Client: The target is a Phage_TAC_7 domain containing protein from Laribacter: MNEIVITLKKPVQLNGITVNQLRMREPTLGDQLDVNQLAKNNEEREIMMLSRLCDCAHTDLRALTLRDYAALQDAFFRLAADEPAGKNLVDSGAAAGS

The starting design is a 79-residue minibinder: SYEDIREKIEESRRLMTENVGGMTEIEAHNFMSALSSIIFEVMAEVPRDDPTYKRFHDQLKSLWEMLLARMDEIEAANQ

Backbone model:
């Protein structure tokens, strides 16, 4: 059970409010089933899932740069691995290793 | 099934290797979406305490990091 905060390089508007951070919760099987039932294709499924986990509109995510969108995908990837990568500001050891 | 997941991971690796020399930003995004879809299948089908979960995730992470590195290259080239 984890939550990751993603800091955006380019702020976006969510519901008319400019934000520079998104908060992503851990995905559940229920999230997957709900999104699979609503989405028409794999691309829409991913965007719907990420927006659902970040509690925002999937249309708002279309304004992200590909780099910021990839940061959301990375957060999703890490939450699926049960890795405490970003929630506690715990680095992967990069600062310690070199 | 585990076999289906393994096949999808291997297909992604093959396709990414085919495109390594000239992967565009849009192509990298598409590969990231494919890998994310596979991790969803891992979460749905593989118990978290099964060692196979970590094995599949580590394979996907290796590919994922290649895509992140490519995105960094594209960003640097645009500066």
């Amino acid at each position: 059970m984890n939550e990751i905060v993603i800091t955006l390089k380019k702020p976006v508007q969510l519901n008319g409010i400019t934000v520079n951070q998104l908060r992503m919760r851990e995905p559940t099987l229920g999230d997957q089933l709900d999104v699979n039932q609503l989405a028409k294709n794999n691309e829409e499924r991913e965007i719907m899932m990420l927006s659902r986990l970040c509690d925002c509109a999937h249309t708002d995510l279309r304004a992200l740069t590909l780099r910021d969108y990839a940061a959301l995908q990375d957060a999703f990837f890490r939450l699926a691995a049960d890795e405490p990568a970003g929630k506690n500001l715990v680095d992967s050891g990069a600062a310690a290793g070199s | 099934s585990y076999e289906d997941i393994r096949e999808k991971i291997e297909e992604s690796r093959r396709l990414m290797t085919e495109n390594v020399g000239g992967m565009t930003e849009i192509e990298a995004h598409n590969f990231m979406s494919a890998l994310s879809s596979i991790i969803f299948e891992v979460m749905a089908e593989v118990p978290r305490d099964d060692p196979t979960y970590k094995r599949f995730h580590d394979q996907l992470k290796s590919l994922w990091e290649m895509l992140l590195a490519r995105m960094d290259e594209i960003e640097a080239a645009n500066q």

Where do they meet?

Consultant: All structures and binding effects here are computed, not measured. Binder helices 2 and 3 cover a mostly helical site. The binder's I39, F40, M43, L60 and W64 gather around a hydrophobic patch formed by target F76, F77 and A80, with the target's charged E46, R67 and D74 nearby.

Client: Do L35I, R48K and K61H together make a better or a worse binder?

Consultant: Neither; predicted binding stays comparable. Binder I35 gains contact with target F77, and H61 keeps it, but K48 loses arginine's salt bridges to target E26 and D82. The individual effects cannot be separated. The start remains the template, the best design so far, on which each variant is built.

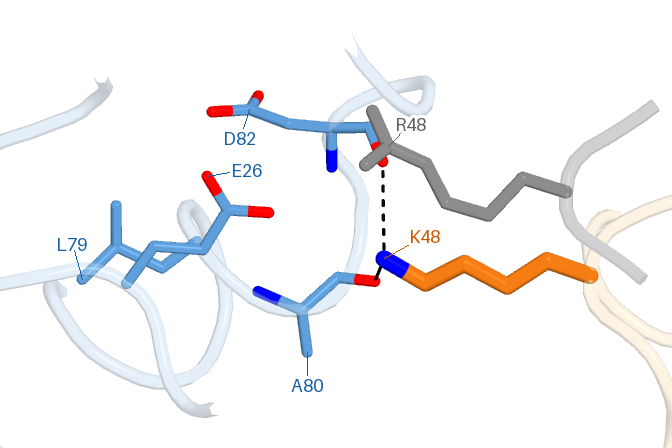
R48K is shown near target E26, L79, A80 and D82, with the old side chain gray, the new one orange and target residues blue. Here and below, any dashes link polar atoms that lie close in one sampled model; the description keeps to bonds found in a majority of the models.

Client: Up, down or flat: how does W64F affect binding?

Consultant: Up, in the predictions. Phenylalanine gives up a hydrogen bond to target D74 but still lies against Q73, D74 and F77, while binder L68 now reaches D74. The smaller ring may let the helices settle better. W64F enters the template.

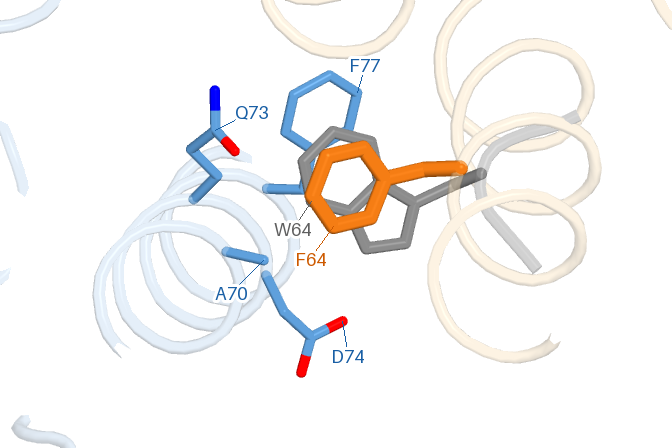
W64F is shown with target A70, Q73, D74 and F77.

Client: Can S37T be regarded as beneficial?

Consultant: No, it is predicted to be inconsequential. Threonine still touches target N42 but drops serine's hydrogen bond to it, suggesting that bond contributes little. The template keeps serine.

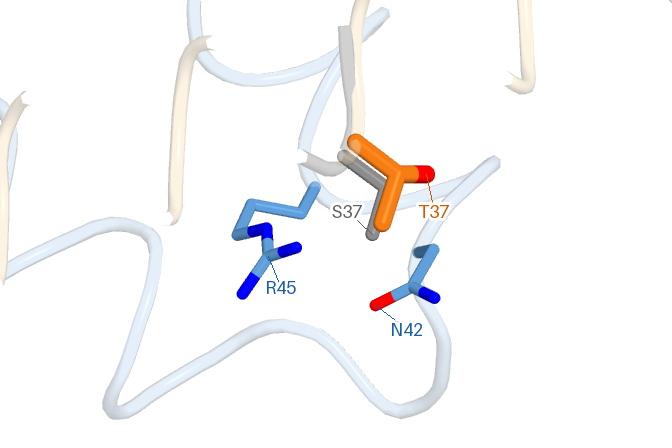
S37T is shown with target N42 and R45.

Client: Is the binder better or worse with M32E?

Consultant: Far worse, as modelled. Methionine on helix 2 rests against target A70. The variant cannot be placed reliably, so its contacts are unknown, but a carboxylate may be costly to bury here.

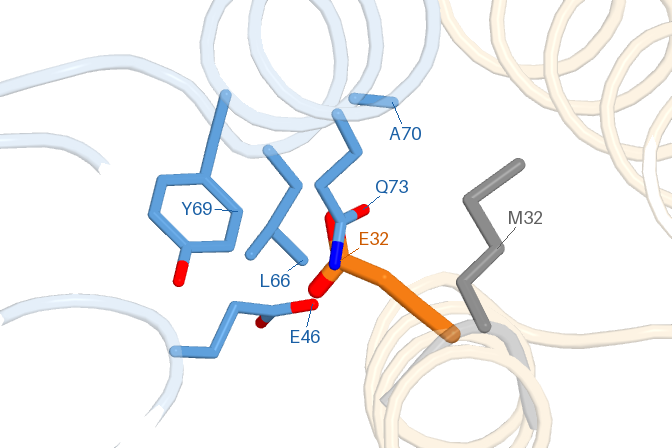
M32E is shown with target E46, L66, Y69, A70 and Q73.

Client: Which way does M43Q move binding?

Consultant: Down, by prediction. Binder M43 fits against target Q32, F76 and A80, whereas the variant has no dependable pose. Glutamine has similar reach, but its polar amide probably suits this largely hydrophobic spot less well.

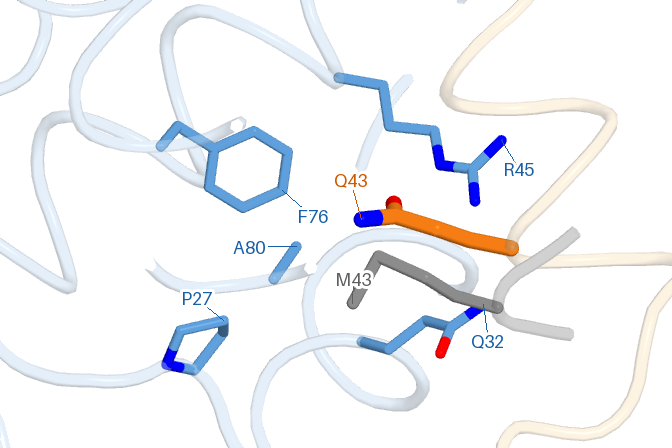
M43Q is shown with target P27, Q32, F76 and A80.

Client: Does M43K help engage the target?

Consultant: No, it is expected to be detrimental. Lysine stays against target Q32 but loses F76 and A80, consistent with a need for a nonpolar tip.

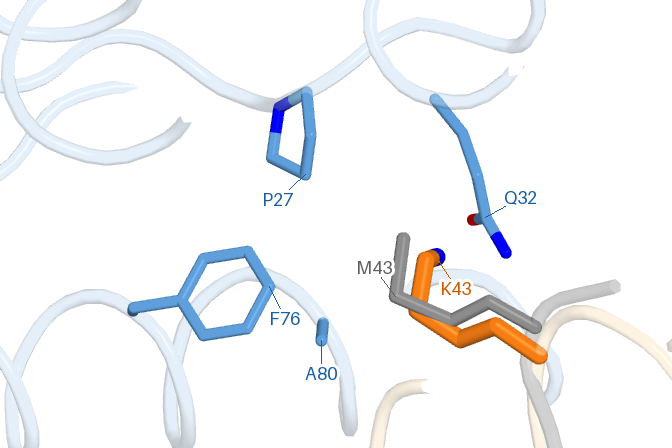
M43K is shown with target P27, Q32, F76 and A80.

Client: Does F40D give a better or a worse binder?

Consultant: A far worse one, computationally. The ring on helix 2 nestles among target R45, E46, M49 and F76. No trustworthy arrangement emerges with aspartate, which would likely leave a cavity and put negative charge near target E46.

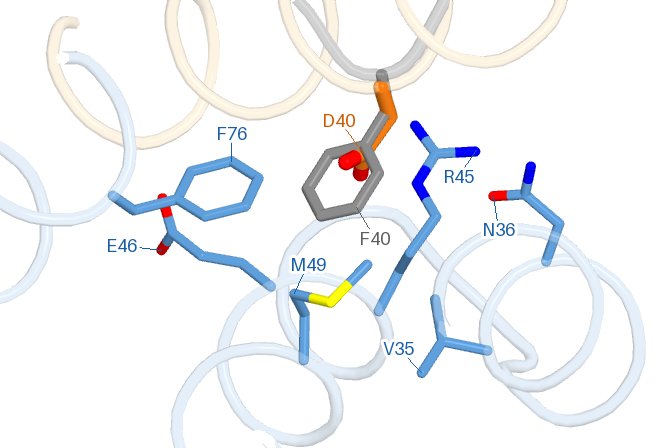
F40D, laid onto the earlier design's pose, is shown with target R45, E46, M49 and F76.

Client: Up, down or flat for Y53L?

Consultant: Predicted binding goes down. Tyrosine on helix 3 hydrogen-bonds to the backbone of target A80. Leucine is shorter, lacks the hydroxyl and makes no lasting contact, which plausibly explains the loss.

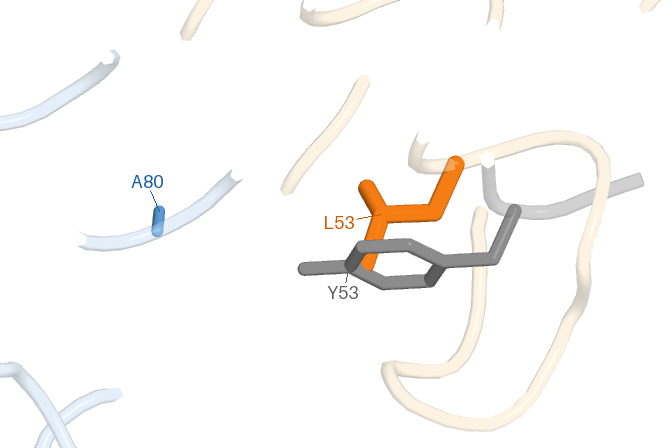
Y53L is shown with target A80.

Client: Is R48Y a beneficial replacement?

Consultant: No, it is modelled as detrimental. In the current template this loop arginine only grazes target A80 and D82, while tyrosine hydrogen-bonds to the A80 backbone. Those contacts do not explain the decline.

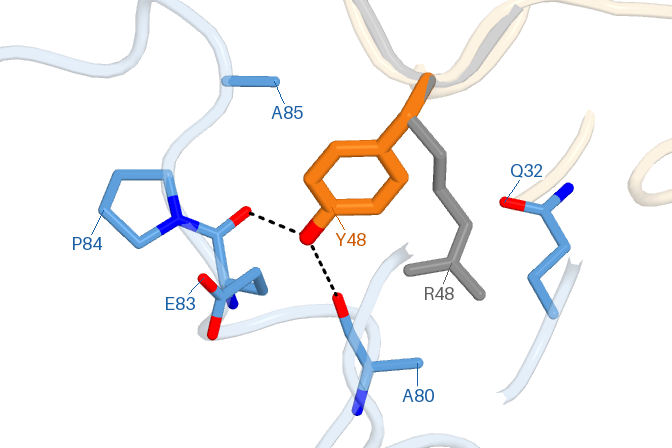
R48Y is shown near target Q32, A80 and E83, with the old binder laid onto the new pose.

Client: Would you expect a better or a worse binder from I39L?

Consultant: A far better one is predicted. In the template, isoleucine touches target F77; leucine reaches both F76 and F77. Moving the branch farther from the backbone seems to improve the fit, and leucine generally suits a helix better. Binder K61 also gains a salt bridge to target D74. I39L is carried forward.

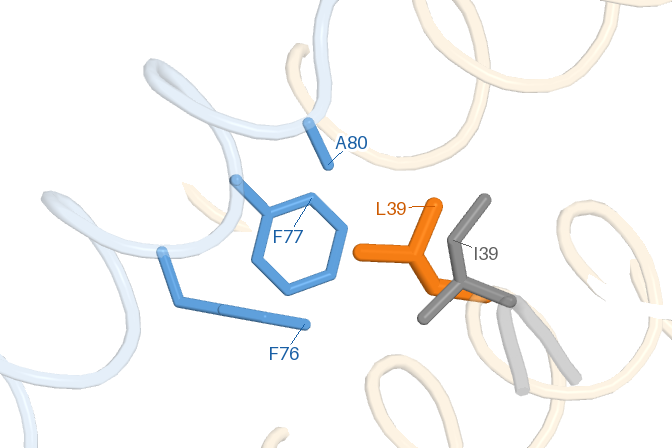
I39L is shown with target F76, F77 and A80.

Client: How does binding move with M32A, S33A and S36V together?

Consultant: Up, according to the predictions. Binder V36 trades serine's hydrogen bond to target E46 for packing against E46, Q73, F76 and F77. Binder A32 loses methionine's contact with target A70, and position 33 remains marginal. Valine may extend the hydrophobic core, though no replacement can take the credit alone. All three join the template.

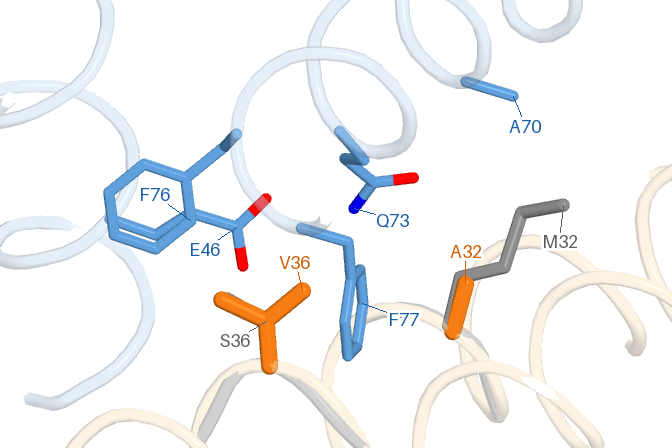
S36V and M32A are shown with target E46, A70, Q73, F76 and F77.

Client: Does F64S benefit engagement?

Consultant: No, it is predicted to be severely detrimental. The binder's ring spans target A70, Q73, D74 and F77. Serine hydrogen-bonds to D74 but keeps only the F77 packing, and binder K61 loses its salt bridge. A hydrogen bond apparently cannot replace that broad nonpolar surface.

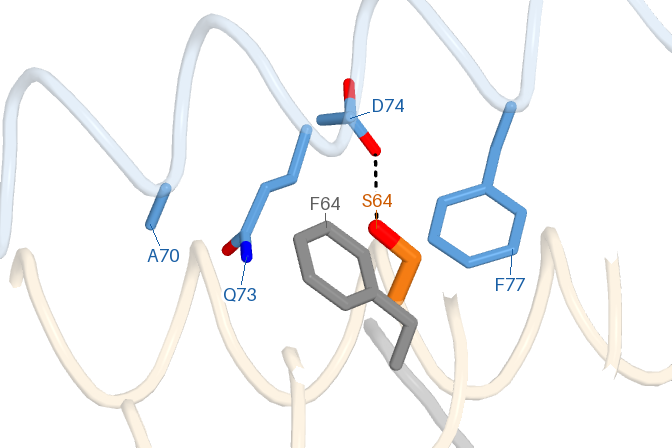
F64S is shown with target A70, Q73, D74 and F77.

Client: Better or worse with E75Q?

Consultant: Neither; modelled binding is comparable. On helix 3, glutamine turns a salt bridge with target K9 into a hydrogen bond and still leans on target R67. The charge seems dispensable, and the template is unchanged.

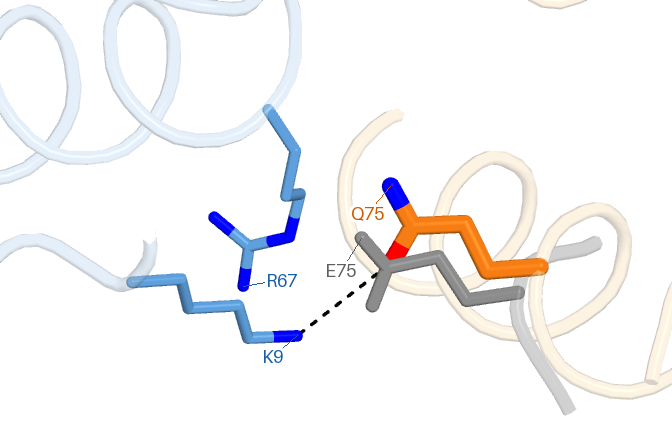
E75Q is shown with target K9 and R67.

Client: Up, down or flat for L39M, Y53K and M71D combined?

Consultant: Sharply down, as computed. Binder M39 keeps target F77 but exchanges F76 for A80. Binder K53 loses the hydrogen bond to the target backbone, and D71 gives up methionine's packing against target L66, R67 and A70. Any of these could contribute.

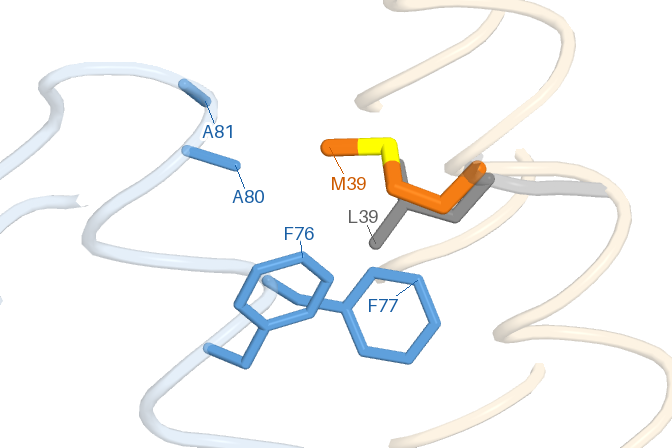
L39M is shown with target F76, F77, A80 and A81.

Client: Can K61I be called beneficial?

Consultant: No, it makes little predicted difference. Isoleucine loses the salt bridge to target D74 but still covers F77. A new salt bridge between binder E65 and target R78 may compensate. The template retains lysine.

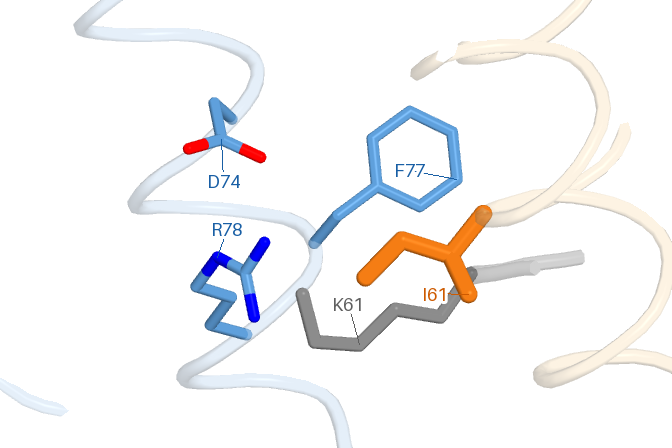
K61I is shown with target D74, F77 and R78.

Client: Does M43Y make the binder better or worse?

Consultant: Worse, in the predictions. Tyrosine hydrogen-bonds to the backbone of target P27 and touches P27 and T28, but forfeits methionine's contacts with target F76 and A80. The rigid ring probably cannot settle where the flexible chain does.

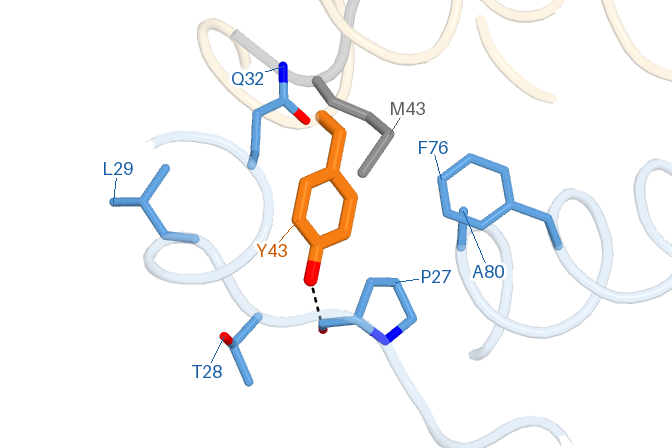
M43Y is shown with target P27, T28, F76 and A80.

Client: Is binding up, down or flat with K61Q?

Consultant: Flat, as modelled, so the template stands. Glutamine lies against target F77 without lysine's salt bridge to D74, suggesting that this position does not depend on charge.

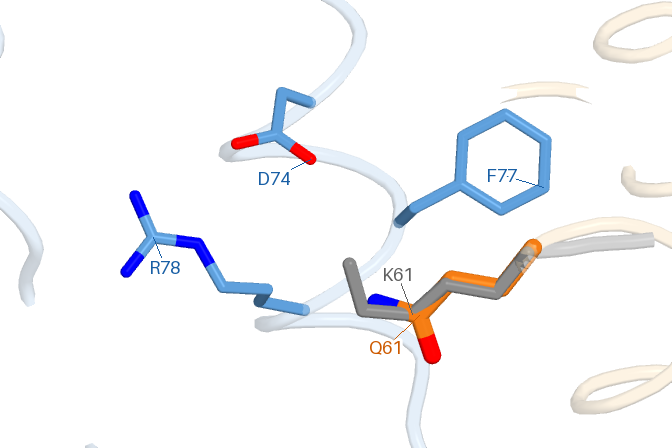
K61Q is shown with target D74, F77 and R78.

Client: Which design is best overall?

Consultant: The one carrying M32A, S33A, S36V, I39L and W64F. It has a confidently modelled interface and is predicted to bind far better than the start: SYEDIREKIEESRRLMTENVGGMTEIEAHNFAAALVSILFEVMAEVPRDDPTYKRFHDQLKSLFEMLLARMDEIEAANQ

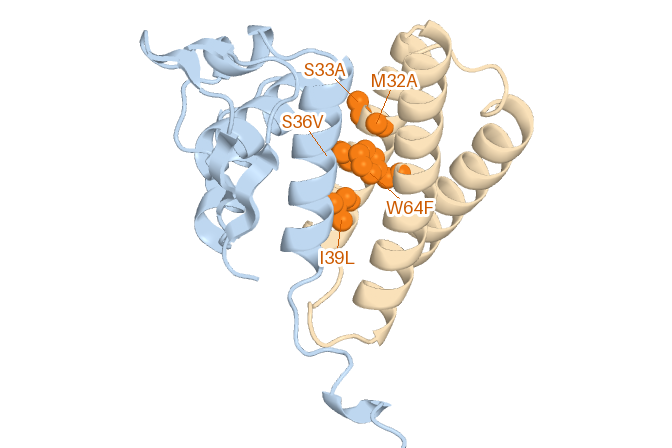
The whole final complex is shown with the target pale blue, the binder pale orange and side chains that differ from the start as orange spheres.

Client: What does this target want from a binder?

Consultant: The predictions favor closely fitted nonpolar side chains around target F76 and F77. On binder helix 2, that means leucine at 39, phenylalanine at 40 and flexible methionine at 43, with valine at 36 favored in combination with alanines at 32 and 33. On helix 3, they favor phenylalanine at 64 over both larger tryptophan and small serine, and tyrosine at 53 to reach the target backbone.

Binder positions 61 and 75 tolerate losing their charge, at least with replacements that preserve the packing. The predictions argue against acidic residues at binder 32 and 40, polar or charged tips at 43, and tyrosine at 48. They also discourage giving up hydrophobic contact at 43 or 64 for a hydrogen bond.